Side-chain replacements in a nanobody designed against a MarR family regulator

The starting design was a 114-residue nanobody (VHH) modelled against a MarR family winged helix-turn-helix transcriptional regulator from Bacillales. All structures and changes in binding described here were computed, and none was measured.

Target sequence: MNPFDKYISTLLNQANTKIHTAVKNKIAPYQLAPEQSLILFVLRLEDGLTQKEIGELLGKDKANIARMAANLEEKGFIRREQDPESRRNLKLYLTPTGSKVYEEAYSVFEEYDALISNRLTPEELKQLKILLLKLMDF

Starting nanobody: QVQLVESGGGLVQAEGSLRLSCLVSGDTIGFLLMGWYRQAPGKQREFVARINWGGTIRYADSVRGRFTISKDNSKKTLYLQMGSLQPEDTAVYYCRLISYNAYWGQGTQVTVSS

In silico complex, binder last:
């Protein structure tokens, strides 16, 4: 038995690292890191979110989101506007270029997610999602 | 597949109250955002309130202090308690859920008479 298999926290960490590395490698040609692609994902569904709101959604602090947003803006994938109600808070918007890049990267992400999911039955996948959400609710 | 069904709209006098409900059916385990939007006649749909999966709540400034968003996971229902209603709150109110995809409900009419 691998000693890391004894502890659920270690197993989760190992699984995350393997998945993150694989996704990073597959989407690198699109000039996106995995966390940056999550910003584009959220904006594609709900444009005009603030950096603070995106940080809350992704479990990242506002400074981390600001750094990633600046990088995405420099690449032309998003634009940022001053929130008229808060000078210290920026609203993020997906550009046409960013939308196109996301769509291309999304197809790669979908393909990889299907490979992972096919290792499990539909019932196992449903139960895994439930259990992961329980673990995140502390 | 996710379906959203709003209820609780109607006609109410100014300063009155209403509670909107949004029953969510289907797989909602991985939602990112749930919220309420509204669309007044001749205007664009606008944000009212949202709650994210971590429990953080945000309100539009126009409704802050008068409206309260909440959810009951056991009933798979999102609520909007609307108090101190004014004619400007007259709109079709839509439930929205963002998970893997974005979903809208059919909307429920709220009419506030003076």
């Amino acid at each position: 038995m691998n000693p890391f298999d004894k502890y659920i926290s270690t197993l989760l960490n190992q699984a995350n690292t393997k998945i993150h590395t694989a996704v990073k490698n597959k989407i690198a040609p699109y000039q996106l890191a995995p966390e940056q692609s999550l910003i584009l994902f959220v904006l594609r569904l709900e444009d005009g979110l603030t950096q603070k709101e995106i940080g809350e959604l992704l479990g990242k602090d506002k400074a981390n989101i600001a750094r990633m947003a600046a990088n995405l803006e420099e690449k032309g994938f998003i634009r940022r506007e001053q929130d008229p109600e808060s000078r210290r808070n920026l609203k993020l918007y997906l550009t046409p270029t960013g939308s196109k890049v996301y769509e291309e990267a999304y197809s790669v992400f979908e393909e990889y997610d299907a490979l992972i999911s096919n290792r499990l039955t539909p019932e196992e996948l449903k139960q895994l999602k439930i259990l992961l959400l329980k673990l995140m609710d502390f | 597949q996710v379906q959203l069904v709003e209820s609780g709209g109607g006609l109410v006098q100014a300063e009155g109250s209403l509670r909107l409900s949004c029953l969510v059916s289907g797989d909602t385990i991985g939602f990112l955002l749930m919220g309420w939007y509204r669309q007044a006649p001749g205007k664009q749909r606008e944000f009212v309130a949202r709650i994210n999966w971590g429990g953080t709540i945000r309100y539009a400034d126009s409704v802050r202090g008068r409206f309260t968003i909440s959810k009951d996971n056991s009933k798979k229902t999102l609520y909007l308690q609307m108090g101190s209603l004014q004619p400007e709150d007259t709109a079709v109110y839509y439930c929205r859920l963002i998970s893997y995809n974005a979903y809208w409900g059919q909307g429920t009419q709220v009419t506030v008479s003076s």

Residues are numbered sequentially along each chain, not by an antibody scheme. In CDR1, binder Ile29 lay against target Lys129 and Leu133, Leu32 against target Phe41, and Leu33 against target Glu46 and Leu57. In CDR2, Arg50 formed a salt bridge with target Glu53, and Arg58 with target Glu53 and Asp83. Binder Asn52 and Trp53 met target Leu57, Trp53 also reached target Met136, and binder Thr56 rested on target Glu56.

In CDR3, Arg96 paired with target Glu46 and hydrogen-bonded to the backbone of target Leu45, while binder Ile98 covered both. From the framework, Tyr37 hydrogen-bonded to target Glu46, and Asp61 sat near the like-charged target Glu85. Every replacement below was made in the binder, and each variant was compared with its parent, the best design up to that point.

(1) After Ile29→Leu/Arg58→Ser, the predicted interface was about as stable as before. Leucine preserved the hydrophobic character of position 29, whereas serine could not reproduce the salt bridges to target Glu53 and Asp83. The variant could not be placed reliably, so the absence of a penalty was unexplained. The parent was retained.

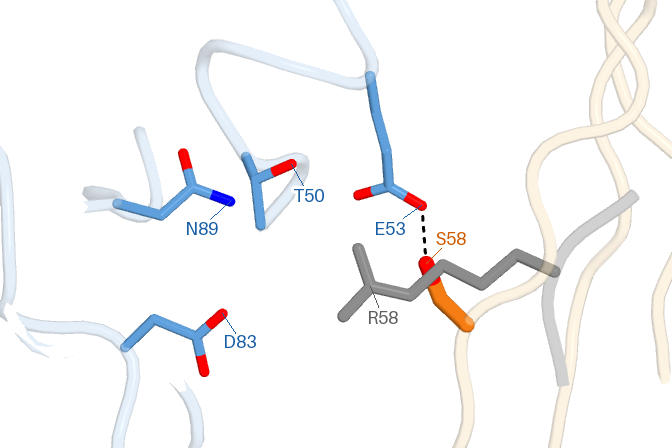
Binder Arg58→Ser near target Thr50, Glu53, Asp83 and Asn89, with the old side chain in gray, the new one in orange and target residues in blue. Here and below, any dashes link polar atoms that lie close in one sampled model; some don't hold up in repeat predictions, and the text doesn't count them.

(2) The Ala102→Leu variant was predicted to bind more loosely than the parent and was discarded. This CDR3 alanine had only grazed target Leu45. A larger side chain may have been hard to accommodate, although no dependable model of the complex emerged to show it.

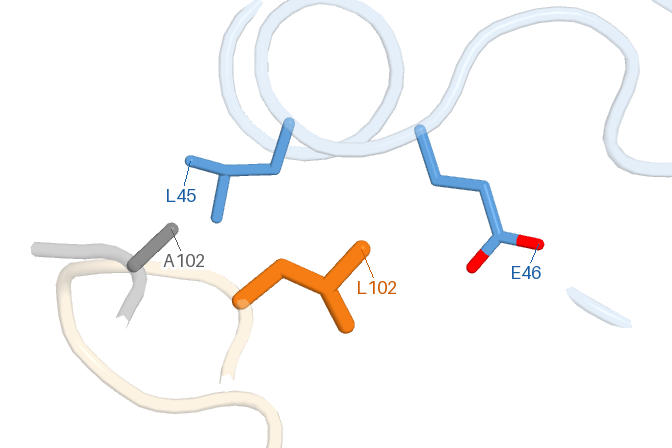
Binder Ala102→Leu beside target Leu45 and Glu46.

(3) Swapped into the parent, Phe31→Val did not appreciably alter computed binding and was not kept. Neither side chain at this CDR1 position made lasting contact with the target, which probably explains the tolerance. Elsewhere, binder Ile98 lost touch with target Glu46.

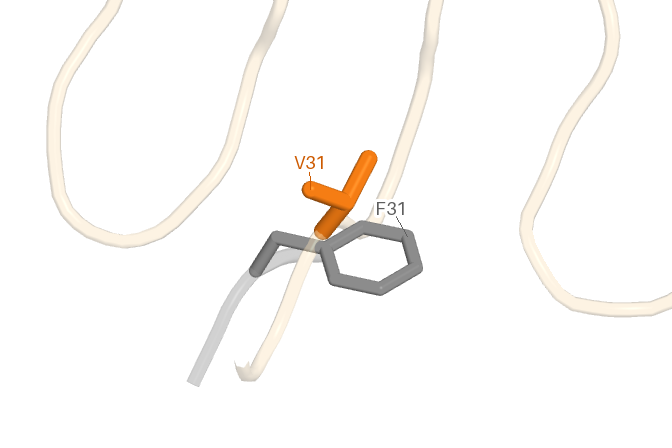
Binder Phe31→Val, with no target residue near enough to be drawn.

(4) Adding Ile98→Phe/Ser99→Trp/Tyr100→Val weakened predicted binding, and the parent stood. Ile98 had covered target Leu45 and Glu46, while its two CDR3 neighbours only brushed target Phe41 and Leu45. Aromatic rings at 98 and 99 may have crowded the loop, but the binding geometry was uncertain and no single replacement could be blamed.

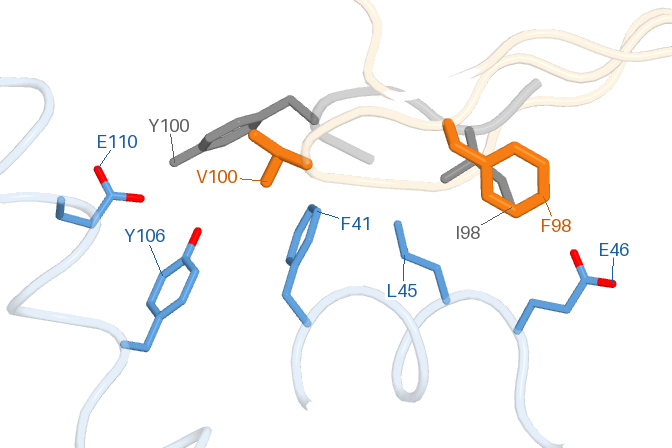
Binder Tyr100→Val and Ile98→Phe with target Phe41, Leu45, Glu46, Tyr106 and Glu110.

(5) Predicted affinity following Arg50→Phe/Asn52→Asp/Tyr100→Leu was lower, and the variant was rejected. Phenylalanine could not form the salt bridge to target Glu53, and aspartate added negative charge near an acidic surface. Either could have contributed, as could the change at the peripheral Tyr100, and the modelling gave no trustworthy arrangement to examine.

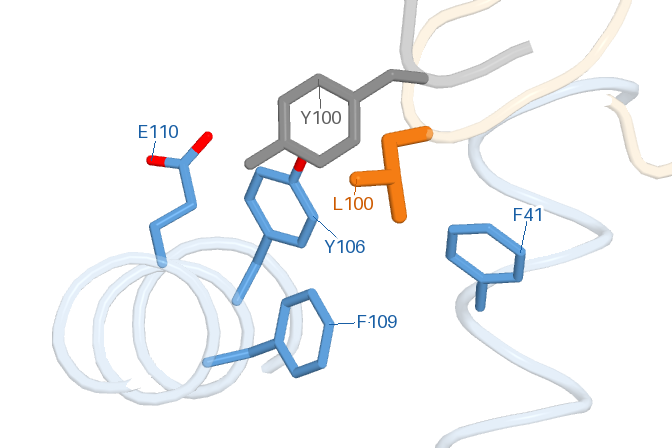
Binder Tyr100→Leu with target Phe41, Tyr106, Phe109 and Glu110.

(6) The modelled interface after Ile98→Arg/Ser99→Val/Asn101→Val was less stable, so the parent remained. A long, charged side chain replaced the isoleucine over target Leu45, a surface where Ser99 and Asn101 had made only marginal contact. Loss of that hydrophobic fit was a possible cause, though the variant's position on the target was unresolved.

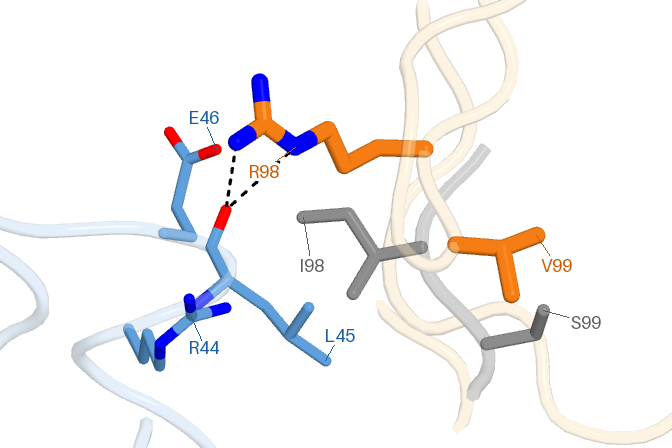
Binder Ile98→Arg and Ser99→Val near target Arg44, Leu45 and Glu46.

(7) The Ile29→Arg/Ile98→Val variant was expected to bind less tightly than the parent and was set aside. Arginine would have brought positive charge to target Lys129 and the nonpolar Leu133, while valine merely shortened the side chain over target Leu45. Chemistry made arginine the likelier cause, but no reliable complex was obtained.

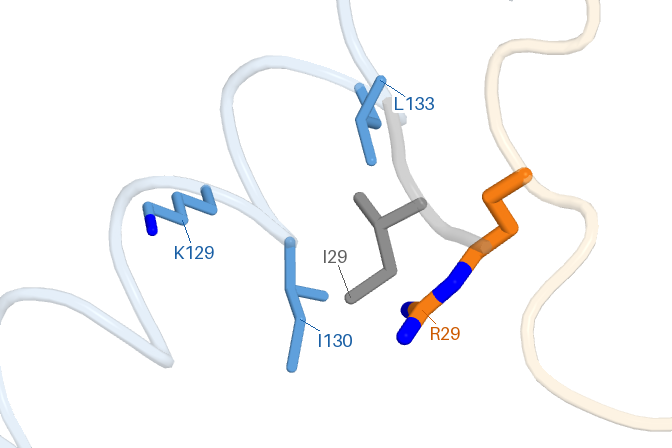
Binder Ile29→Arg facing target Lys129, Ile130 and Leu133.

(8) Introduced alone, Ile29→Phe left predicted binding about the same and was not adopted. The ring kept the contacts with target Lys129 and Leu133 and extended to Ile130. This helical patch apparently accepted a larger hydrophobic residue without rewarding it.

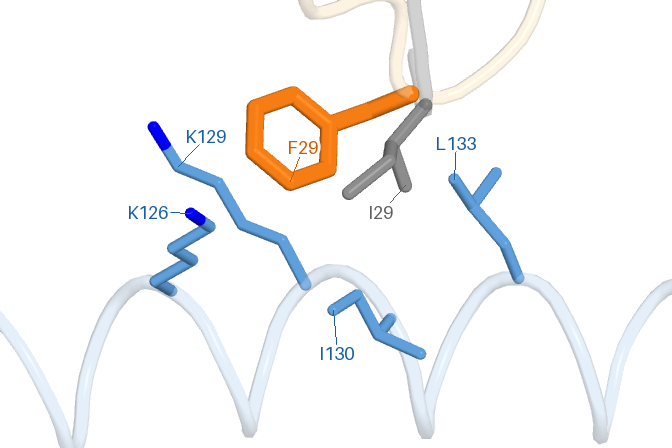
Binder Ile29→Phe against target Lys126, Lys129, Ile130 and Leu133.

(9) Adding Ile29→Arg/Asn52→Arg/Tyr100→Gly made computed binding weaker, and the parent was kept. Arginine again faced target Lys129, another replaced the asparagine against target Leu57, and glycine may have loosened CDR3. With no well-defined binding mode, these effects could not be separated.

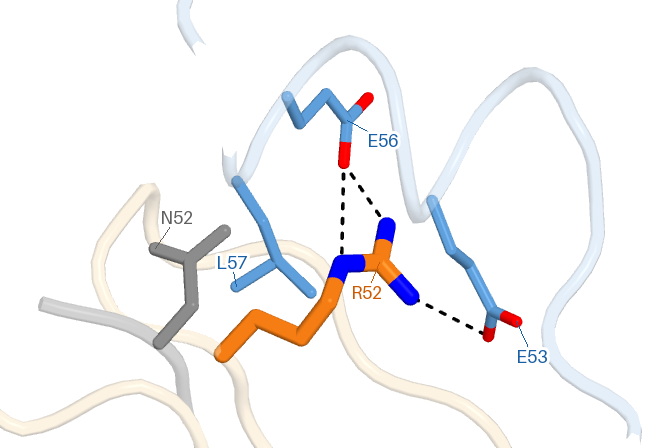
Binder Asn52→Arg near target Glu53, Glu56 and Leu57.

(10) Predicted affinity following Asn52→Leu was much higher, and this variant became the parent. Asparagine had rested on target Leu57 alone, whereas leucine lay across Glu53, Glu56 and Leu57 of the same target helix. The backbone of binder Gly54 and Gly55 gained hydrogen bonds to target Glu56, while binder Leu33 and Thr56 gave up their packing against target Leu57 and Glu56, respectively. Leucine probably suited the nonpolar surface formed by target Leu57 and the aliphatic stems of the glutamates, seating CDR2 more closely.

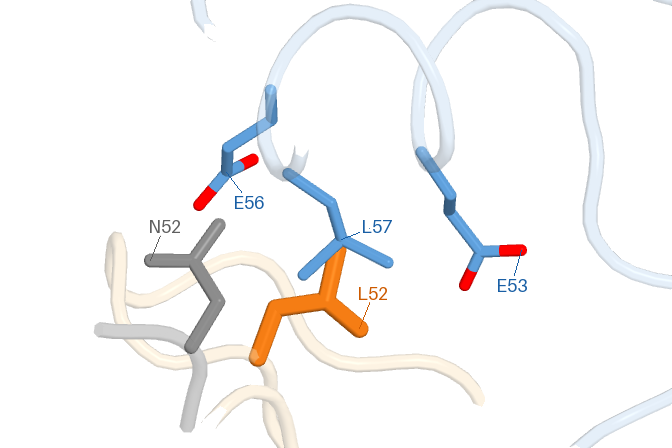
Binder Asn52→Leu against target Glu53, Glu56 and Leu57.

(11) With Ile98→Val, the predicted interface was about as stable as that of the new parent, which was retained. Both side chains rested on target Leu45, so the extra carbon of isoleucine seemed dispensable. This supported arginine as the likelier liability in variant 7.

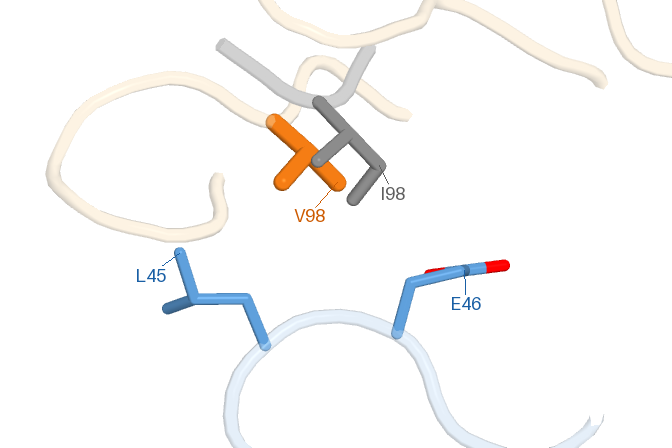
Binder Ile98→Val beside target Leu45 and Glu46.

(12) The Thr56→His/Ala102→Trp variant was predicted to bind far more loosely and was discarded. In the parent, Thr56 hydrogen-bonded to target Glu56 through both backbone and side chain, and Ala102 just reached target Leu45. Histidine may have disturbed those bonds, and tryptophan may have been too bulky, as suspected for leucine in variant 2. The complex was too uncertain to decide.

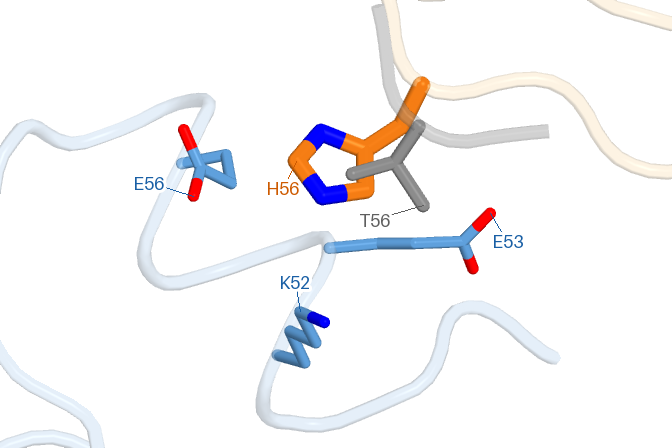
Binder Thr56→His near target Lys52, Glu53 and Glu56.

(13) Placed in the parent, Arg50→Ser severely impaired computed binding and was rejected. The arginine had bridged target Glu46 and Glu53 while lying against target Leu49, and serine made no persistent contact. Binder Arg58 moved against target Glu53 but lost its salt bridges to target Asp83 and Glu85, and binder Leu32 left target Leu57. Arg50 thus appeared both to offset the acidic surface and to position its neighbours.

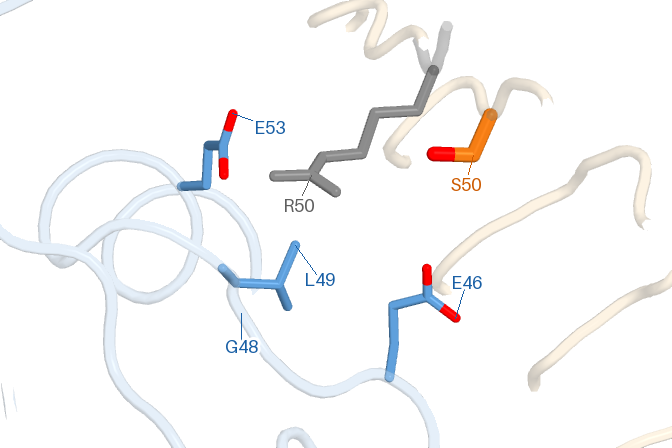
Binder Arg50→Ser with target Glu46, Gly48, Leu49 and Glu53.

(14) Adding Trp53→Asn/Arg96→Lys tightened predicted binding, and both replacements were carried forward. Trp53 by now only skimmed target Glu56, and asparagine made no stable contact. Lysine preserved the salt bridge to target Glu46 and the hydrogen bond to the backbone of target Leu45. Binder Arg50 gained a hydrogen bond to the backbone of target Gly48, while binder Ile29 lost target Leu133. The new bond may have helped, but neither replacement could be credited alone.

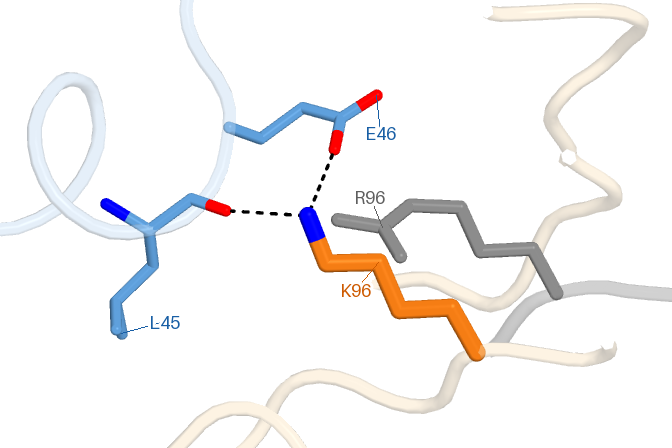
Binder Arg96→Lys beside target Leu45 and Glu46.

(15) Predicted affinity following Tyr100→Phe was essentially unchanged, and the parent stood. Both rings lay at the fringe of target Phe41 and Leu45, and only a faint contact with target Lys129 disappeared. The hydroxyl group seemed to contribute little.

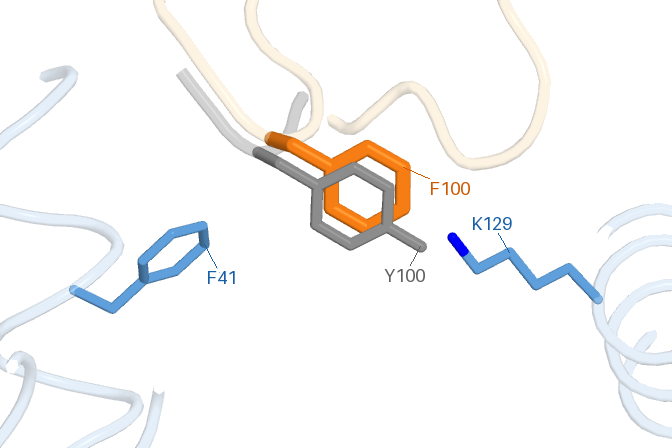
Binder Tyr100→Phe near target Phe41 and Lys129.

(16) The modelled interface after Gly54→Lys/Ile98→Val/Asn101→Glu was more stable, and this variant became the parent. Lysine lay against target Glu56, where glycine had offered a backbone hydrogen bond. Valine kept target Leu45 but released Glu46, glutamate remained as peripheral as asparagine, and binder Ile29 regained target Leu133. Since valine alone had been neutral in an earlier parent, lysine beside an acidic residue was a plausible source of the gain, although its effect was not isolated.

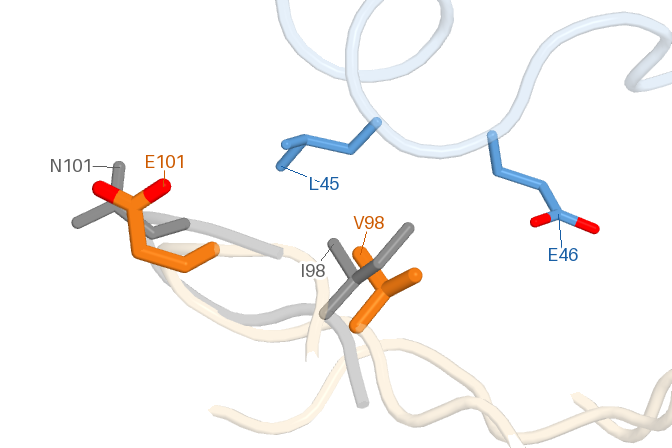
Binder Ile98→Val and Asn101→Glu near target Leu45 and Glu46.

(17) The Leu52→Asp/Arg58→Gly/Glu101→Leu variant was expected to bind far less tightly than the parent and was rejected. Aspartate still met target Leu57, but no longer covered the target glutamates and placed a like charge beside Glu56. Glycine lost the contact with target Thr50 and the salt bridge to target Asp83, while position 101 stayed marginal. Given variants 1 and 10, position 52 was the leading suspect, though not necessarily the only cause.

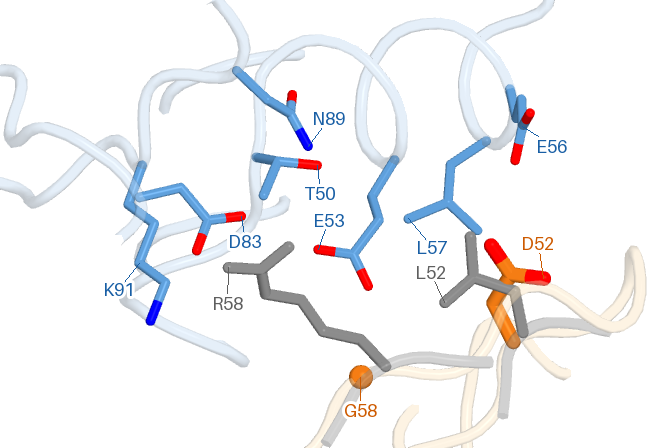
Binder Leu52→Asp and Arg58→Gly with target Thr50, Glu53, Glu56, Leu57 and Asp83.

(18) Swapped into the parent, Leu33→Tyr/Val98→Asn/Ser99→Phe greatly impaired predicted binding and was not kept. Tyrosine added a hydrogen bond to target Glu46 and reached target Leu57, and the backbone of binder Lys54 gained a bond to target Glu56. Asparagine, however, largely withdrew from target Leu45, and phenylalanine engaged the target no better than serine. Losing the nonpolar contact at 98 may have mattered, but the contacts did not explain so large a decline.

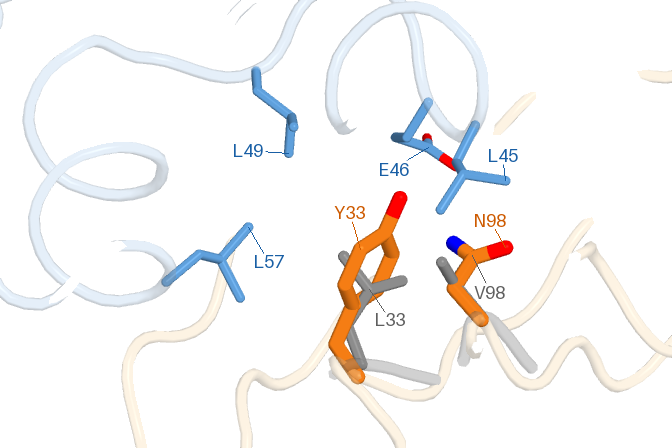
Binder Leu33→Tyr and Val98→Asn with target Leu45, Glu46, Leu49 and Leu57.

The best design overall was variant 16, carrying Asn52→Leu/Trp53→Asn/Gly54→Lys/Arg96→Lys/Ile98→Val/Asn101→Glu. It was predicted to bind far better than the starting design, with moderate confidence in the modelled interface.

Final nanobody: QVQLVESGGGLVQAEGSLRLSCLVSGDTIGFLLMGWYRQAPGKQREFVARILNKGTIRYADSVRGRFTISKDNSKKTLYLQMGSLQPEDTAVYYCKLVSYEAYWGQGTQVTVSS

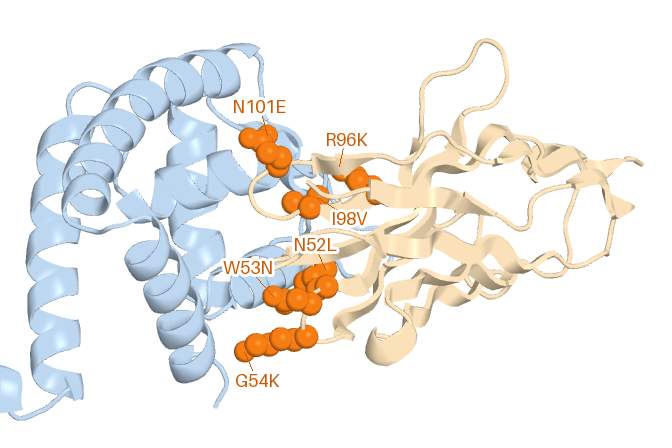
The whole final complex, with the target in pale blue, the binder in pale orange and side chains differing from the start as orange spheres.

Taken together, the predictions favored a binder that combined positive charge with compact hydrophobic contacts. The clearest preferences were for leucine at 52, across target Glu53, Glu56 and Leu57, and arginine at 50, between target Glu46 and Glu53. Target Glu46 was also met by binder Leu33, Tyr37 and a basic residue at 96, and target Glu56 by binder Lys54 and Thr56. Isoleucine or valine at 98 suited target Leu45, and a hydrophobic residue at 29 suited the patch around target Leu133. Binder Arg58 and framework Arg64 paired with target Asp83 and Glu85, respectively, although the need for either was not established.

The predictions argued against removing Arg50 or enlarging Ala102. On weaker evidence from combined replacements, they also disfavored charged residues at 52, arginine at 29, histidine at 56, aromatic residues at 99, and polar or bulky residues at 98.